An antibody against this site had to fit an uneven surface: two helical stretches carrying both acidic and basic side chains, and a loop whose exposed backbone offered hydrogen bonds only to groups that could come close. The target was a bacterial ABM domain-containing protein, and the binder was an antibody Fv. All structures and outcomes here were calculated on a computer, and none was measured.

Target sequence: MIAVIFEVTLADGGRDGYLQRAARLAEQLGTMDGFVSIERFQSLNRPDRLLSLSFWRDEAALAAWRKLESHRMAQAAGRGGLFADYRLRVAAVLRDYGMHDRHQAPPDSLEAHSA

Starting Fv: VH: QVQLQQSGPGLVKPSGTLSLTCAVSGAPINEYGLWSWVRQSPGRGLEWIGGIFASGSTYYSPSLKSRVTMSVDQPKNQFSLHLTSVTAADTAVYYCARLHPNGSYWGQGTLVTVSS VL: DIQLTQSPSSLSVSVGDRVTITCRASQAIGYYLAWYQQKPGKAPKLLLYAADFLASGVPSRFSGSGSGTDFTLTISSLQPEDFATYYCQHFDSLRFFGGGTKVEIK

This is the structural model for those sequences.
């Protein structure tokens, strides 16, 4: 599983444009085989800072999506000014577990959770 | 393995309604994808009829939009096609499909004949 | 509406031939084009997506190229199992298929 971590610092007045773009893309993103999920988070202390977290089965599916997105970015080239800054990280997920799904929880976490 | 199994009548009278159902196994129908119907007239090309996105949004081919409805039955894990006011021109093999830009899963196909 | 025009409508070819099929879109569609293969009595099968990415399990003799309005599917050395009809497809919120290209044994 691949995590894509997109940290965005919005330009002044860029929030609505970013959120509208994200909404219009959500349907197409959700049609990709290998797309798992996406969610956006608001920084508690930085109102101009958002986190977009998405999960993908593998890098091949992500690469296909990135190629399709690069075309759409080129068509929208005159619509700059949404971001003051951004950073993208692509990471492999080593373990995936939750409060109830414990199959990949490390042994010390399994012990503490049971106790 | 995602599998799509079609059901519905293979014969429909003119002016009637063509109704087909696609049962999905191996994945929940509210999972991401585009749940579609595609048809092919005998000896002719493929025509996408419409689809339902994971968001619940429906999109229909412009040429068929006035006669098409699609629906999802989440408890049964099924989606359906209704095409009204059918004529002989609607005689075709109908496929349900889960379409991705980078992959696709298809039903077995159902020949539907519009005849009196 | 996007219209896709495939050329040729049919080909008569031999095993081992290099086969080229073209698809032209009525307006620029970027890389939003897929290629499907269909054999008689079977559902279509995805071969290529995003103009040139191979779908899972598709042999490397299949390749794609193009962007914008002009796209090409190439089979470098035709095999007996490649006799089929080939469709291009544009995808966005709607889907549009080309008219198809039938590849037949000579």
């Amino acid at each position: 599983m691949i995590a894509v971590i997109f940290e965005v610092t919005l330009a002044d007045g860029g929030r609505d444009g970013y959120l509208q773009r994200a909404a219009r893309l959500a349907e197409q993103l959700g049609t990709m085989d290998g797309f798992v999920s996406i969610e956006r988070f608001q920084s508690l202390n930085r109102p101009d800072r958002l986190l977009s977290l998405s999960f993908w089965r593998d890098e091949a599916a992500l690469a296909a999506w990135r190629k399709l997105e690069s075309h759409r970015m080129a068509q929208a080239a005159g619509r700059g000014g949404l971001f003051a800054d951004y950073r993208l990280r692509v990471a492999a997920v080593l373990r995936d577990y939750g409060m109830h799904d414990r199959h990949q929880a490390p042994p010390d976490s399994l012990e503490a959770h049971s106790a | 393995q995602v599998q799509l199994q079609q059901s519905g009548p293979g014969l429909v009278k003119p002016s009637g309604t063509l109704s087909l159902t696609c049962a999905v196994s191996g994945a929940p129908i509210n999972e991401y994808g585009l749940w579609s119907w595609v048809r092919q007239s005998p000896g002719r090309g493929l025509e996408w009829i419409g689809g339902i996105f994971a968001s619940g949004s429906t999109y229909y081919s412009p040429s068929l939009k006035s006669r098409v409805t699609m629906s999802v039955d989440q408890p049964k894990n099924q989606f359906s096609l209704h095409l009204t006011s059918v004529t002989a021109a609607d005689t075709a093999v109908y496929y349900c499909a889960r379409l991705h830009p980078n992959g696709s899963y298809w039903g077995q196909g159902t020949l539907v004949t519009v005849s009196s | 509406d996007i219209q896709l025009t495939q050329s040729p409508s049919s080909l008569s070819v031999s095993v081992g031939d290099r086969v080229t099929i073209t698809c032209r879109a009525s307006q620029a569609i970027g890389y939003y084009l897929a290629w499907y293969q269909q054999k008689p009595g079977k559902a279509p099968k995805l071969l290529l997506y995003a103009a040139d990415f191979l779908a899972s399990g598709v042999p490397s003799r299949f390749s794609g190229s193009g962007s914008g309005t002009d796209f090409t599917l190439t089979i470098s050395s035709l095999q007996p199992e490649d006799f089929a009809t080939y469709y291009c497809q544009h995808f966005d919120s709607l889907r549009f298929f080309g008219g198809g290209t039938k590849v037949e044994i000579k």

Numbering runs sequentially along each chain, without an antibody numbering scheme. Binder residues are marked VH or VL, and unmarked residues belong to the target. At the outset, VH covered the helix bearing E27, G30 and T31 and the loop from M32 to F35, while VL lay against the helix bearing A64, K67 and L68. Each mutant was compared with the parent, the best design up to that point.

VH G33L with VH L99I was predicted to impair binding. VH G33 had made a backbone hydrogen bond to G30, whereas VH L99 had only grazed T31. The mutant could not be placed reliably, so its contacts were unknown, but a leucine may have been too bulky where the backbones met.

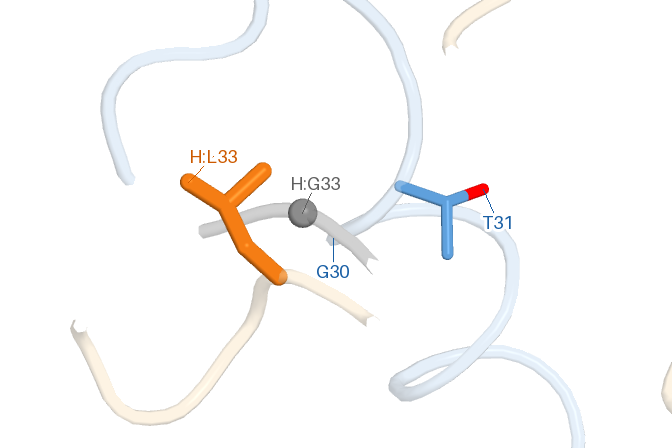
VH G33L laid onto the parent's pose near G30 and T31, with the old side chain gray, the new one orange and target residues blue. In every panel, a dashed line is a polar contact in that particular model; only those that persist from model to model count as bonds in the text.

VH N102T with VL F91A ranked worse. VH N102 had packed against M32 and D33 and bonded to the D33 backbone, and VL F91 had rested on L68. No trustworthy pose emerged. Shortening both side chains plausibly weakened the hold on loop and helix together.

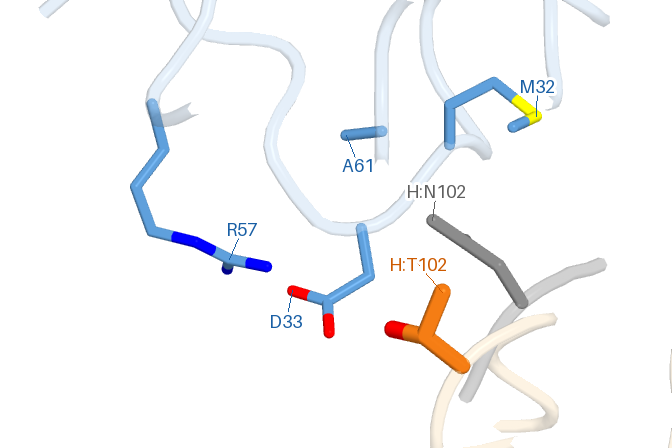
VH N102T laid onto the parent's pose, with M32, D33, R57 and A61.

VH F53M with VH S57D came out behind in the prediction, again with an uncertain pose. VH F53 had covered E27 and T31, and VH S57 had hydrogen-bonded to E27. An aspartate beside that glutamate would be expected to repel it, although the methionine may also have contributed.

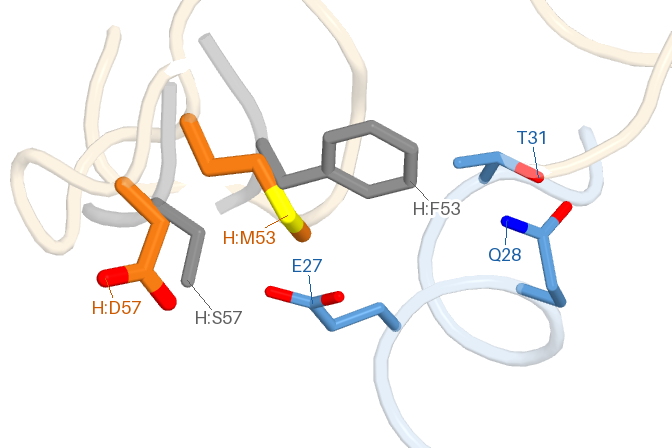
VH F53M and VH S57D laid onto the parent's pose, with E27, Q28 and T31.

VH Y32N with VL S93L was predicted to improve binding, and this mutant became the parent. The tyrosine had packed on G30 and F35. The asparagine kept the G30 contact and hydrogen-bonded to the F35 backbone, suggesting that a short amide suited the exposed loop. VL L93 merely brushed E27, much as the serine had brushed Q28.

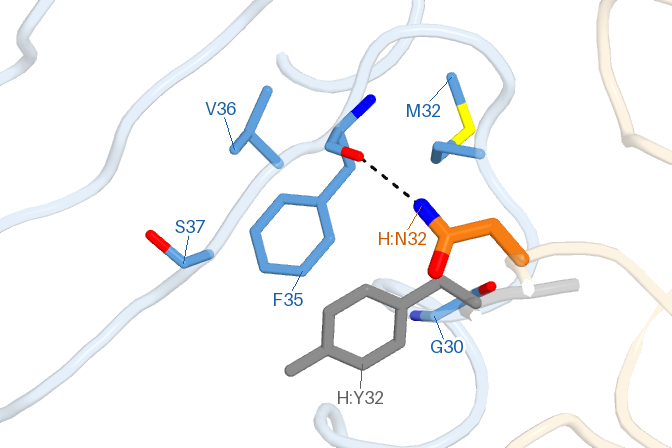
VH Y32N with G30, M32, F35, V36 and S37.

VH F53S with VH G103K ranked better, and both mutations were carried forward. The serine gave up the ring's packing on E27 and T31 and scarcely reached E27. The lysine packed against D33, where glycine had made no lasting contact. A positive charge near that aspartate, or less crowding against the helix, may have outweighed the loss of the bond from VH S57 to E27 and of VH N102 packing on M32.

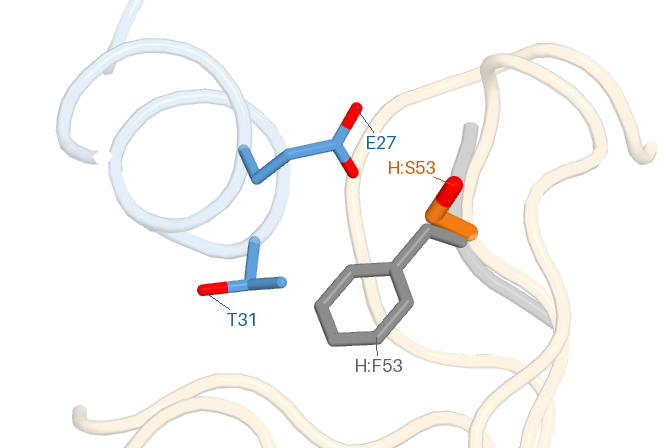
VH F53S with E27 and T31.

VL Y31E with VL F53Y was computed to be unfavorable. The glutamate formed a salt bridge with K67 but lacked the tyrosine's contact with H71, and VL Y53 held A64 and K67 while losing A63. Since VL D52 already paired with K67, another acid may have added too little to repay the lost packing.

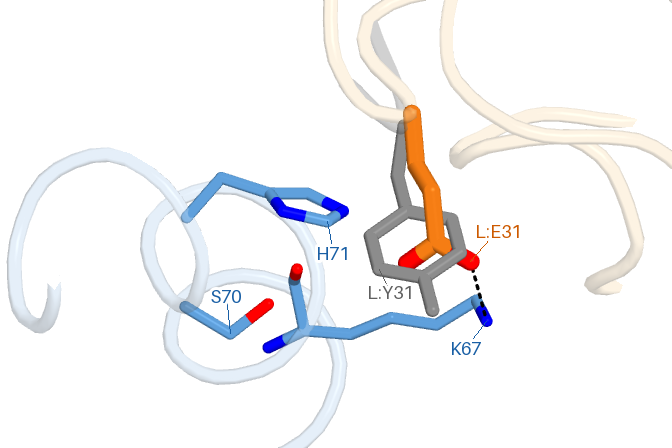
VL Y31E with K67, S70 and H71.

VH N102L with VL F53Y also ranked worse. Leucine, whose side chain cannot hydrogen-bond, left D33 for A60 and A61, and VL Y53 again missed A63. VH H100 lost its bonds to the T31 and D33 backbone, and VH S55 its bond to E27. A new salt bridge from VH R98 to D33 apparently did not compensate.

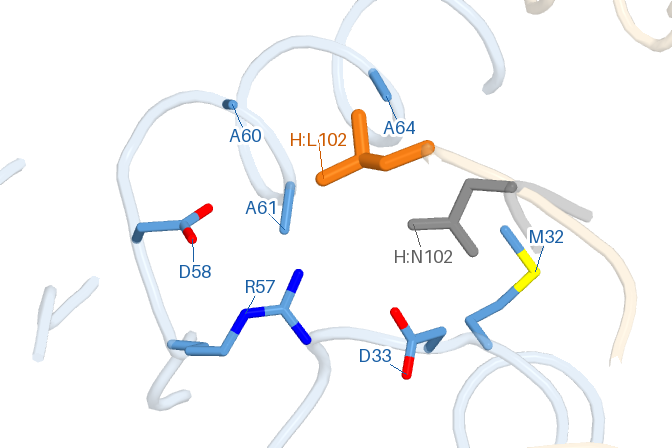
VH N102L with M32, D33, R57, D58, A60, A61 and A64.

VH N32Y with VL L93S, which restored two starting residues, came out far behind in the prediction. The tyrosine packed on G30, F35 and V36 and bonded to the V36 backbone, but the asparagine's bonds to the M32 and F35 backbone disappeared. VL S93 made no persistent contact, and VH S55 released E27. This confirmed the model's preference for the asparagine and leucine as a pair without separating their effects.

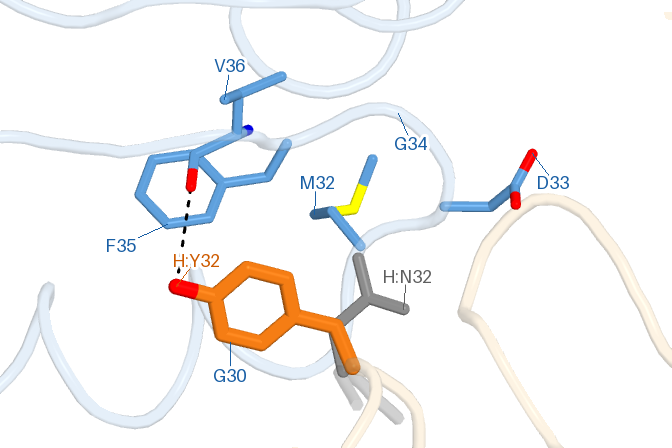
VH N32Y with G30, M32, D33, G34, F35 and V36.

VH L99P with VL G30N was predicted to impair binding severely. The proline lost a faint contact with T31, and VL N30 grazed Q75 where glycine had grazed H71. The whole pose shifted, breaking the bonds from VH H100 to the T31 and D33 backbone and from VH S55 to E27. As neither original residue touched much, altered loop shape seemed a likelier cause than their own contacts.

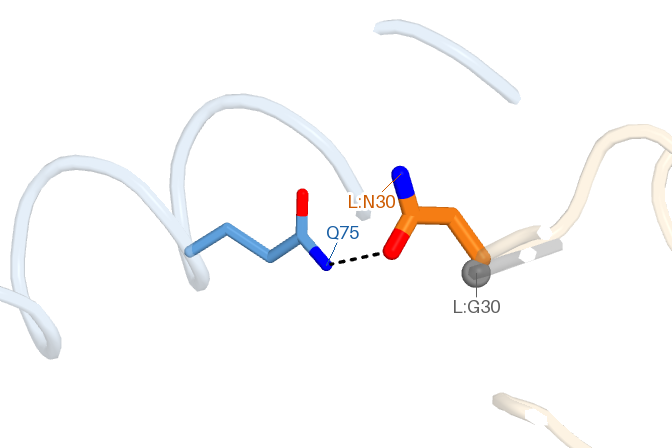
VL G30N near Q75, with the parent laid onto the mutant's pose.

VH H100Q with VL Y32R ranked far worse. The glutamine packed on T31 and D33 without the histidine's backbone bonds. The arginine kept the tyrosine's packing on L68 and R72, turned its hydrogen bond with E69 into a salt bridge, and bonded to Q28 and the L68 backbone. It also brought a positive charge close to R72, and that repulsion may have outweighed the gains.

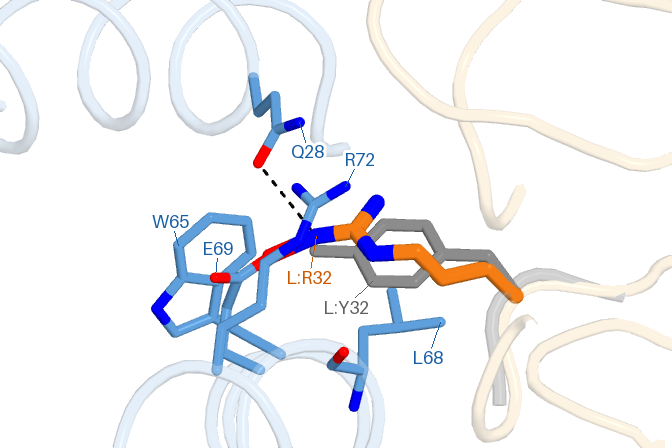
VL Y32R with Q28, W65, L68, E69 and R72.

VH A54R with VH H100M was computed to be favorable and gave the next parent. Where alanine had made no stable contact, arginine lay along G30 and F35 and bonded to the V36 backbone. The methionine packed on T31 and D33 and, like the earlier glutamine, lacked the histidine's backbone bonds. Those bonds were therefore dispensable in this combination, perhaps because the arginine supplied a new anchor.

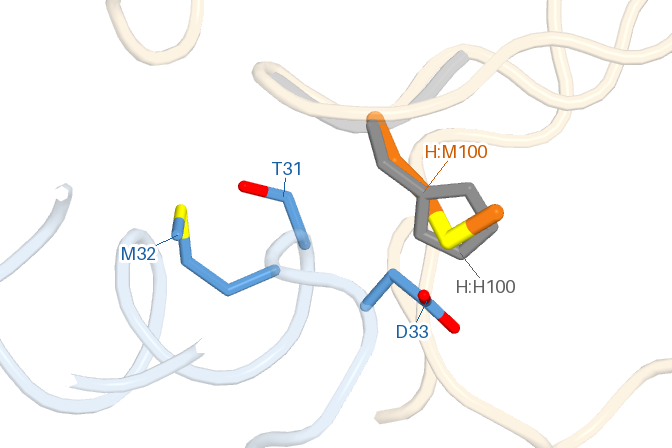
VH H100M with T31, M32 and D33.

VH S53M with VH L99V fell far behind in the prediction. In this parent, VH S53 hydrogen-bonded to E27. Methionine replaced that bond with packing on E27, G30 and T31, while VH R54 lost its packing on G30 and F35, as though displaced by its larger neighbor. The valine grazed T31 just as leucine had.

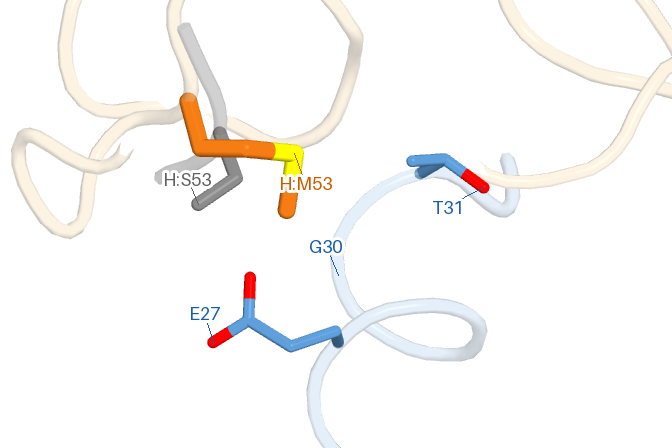
VH S53M with E27, G30 and T31.

VH Y59V with VH L99K ranked worse. Valine could not replace the tyrosine's hydrogen bond to E27, and the lysine remained at the fringe of T31. VH S53 also let go of E27, VH R54 of F35 and VL Y32 of R72. Thinning the hydroxyl groups around E27 was a plausible cause, though the lysine could not be excluded.

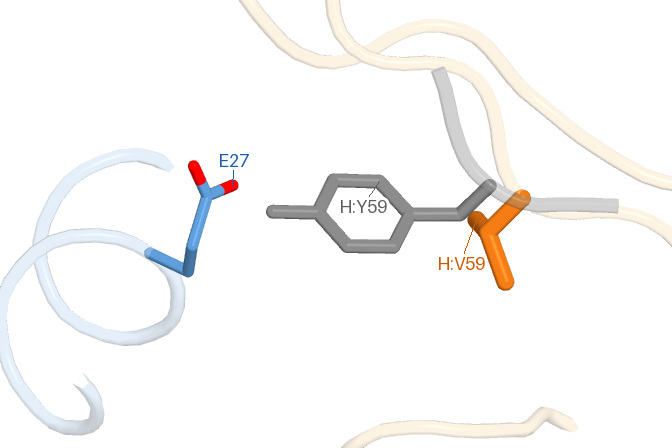
VH Y59V with E27.

VH P101A with VL Y31S left predicted binding about the same, so the parent was retained. The alanine still packed on M32 and exchanged packing on T31 for a backbone hydrogen bond, which proline, lacking an amide hydrogen, cannot donate. The serine kept contact with K67. The new bond may have offset the loss of the hydrogen bond from VL Y32 to R72 and the salt bridge from VL D92 to R24.

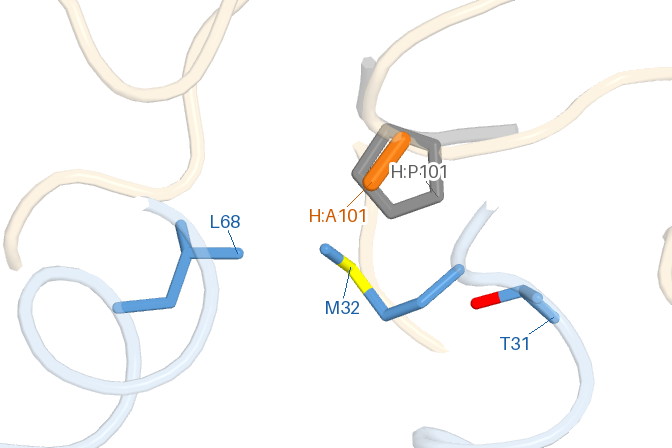
VH P101A with T31, M32 and L68.

VH G33N with VH R54N was computed to be strongly unfavorable. VH N33 lost the glycine's backbone bond to G30 and only skimmed G30 and T31, while VH N54 made none of the arginine's contacts. VH N32 also lost its bonds to the M32 and F35 backbone, suggesting that these residues had gripped the loop as a unit.

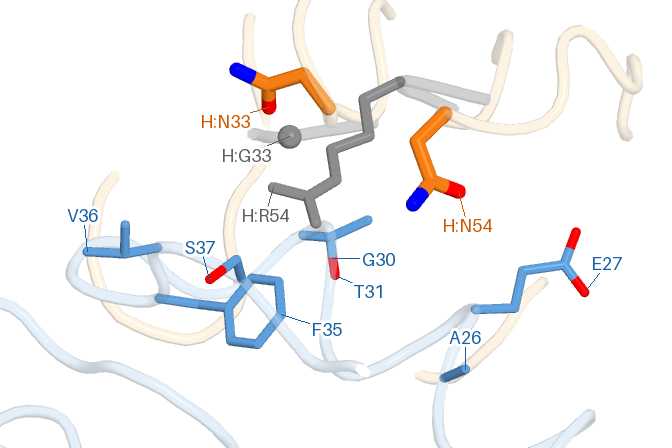
VH R54N and VH G33N with A26, E27, G30, T31, F35, V36 and S37.

The best design overall carried VH Y32N, VH F53S, VH A54R, VH H100M, VH G103K and VL S93L. It ranked far better than the starting Fv, and its predicted interface was moderately confident.

Final Fv: VH: QVQLQQSGPGLVKPSGTLSLTCAVSGAPINENGLWSWVRQSPGRGLEWIGGISRSGSTYYSPSLKSRVTMSVDQPKNQFSLHLTSVTAADTAVYYCARLMPNKSYWGQGTLVTVSS VL: DIQLTQSPSSLSVSVGDRVTITCRASQAIGYYLAWYQQKPGKAPKLLLYAADFLASGVPSRFSGSGSGTDFTLTISSLQPEDFATYYCQHFDLLRFFGGGTKVEIK

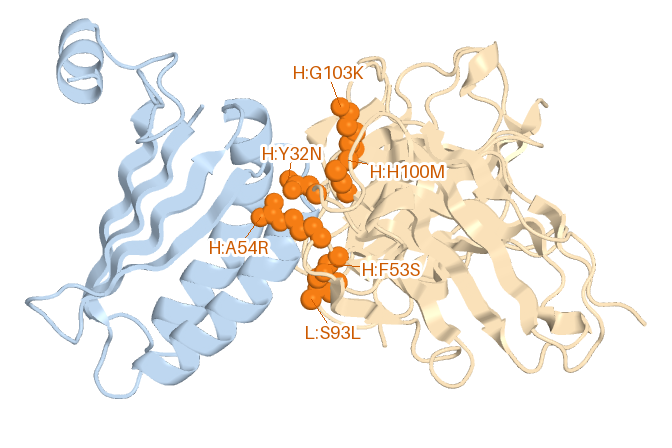
The final complex, with the target pale blue, the binder pale orange and side chains that differ from the start as orange spheres.

Because mutations always came in pairs, the preferences at single positions remained inferences. The predictions favored a close approach to the backbone from G30 to V36, with glycine at VH 33, a short amide at VH 32 and a long arginine at VH 54. Around E27 they favored hydroxyl groups at VH 53, VH 55 and VH 59. Along T31 and D33 they favored methionine at VH 100, asparagine at VH 102 and lysine at VH 103. The other helix was held by aromatic rings at VL 32, VL 49, VL 53 and VL 91, while VL D52 paired with K67, VL D92 paired with R24 and R72, and VL L93 packed on R24, E27 and Q28.

The changes to avoid, on these predictions, were added bulk at VH 33 or VH 53, an acid beside E27, a positive charge beside R72, tyrosine at VL 53 and replacement of VH L99, which accompanied a poorer rank every time despite its minimal contact. A new salt bridge was not enough when the surrounding packing or backbone bonds were lost.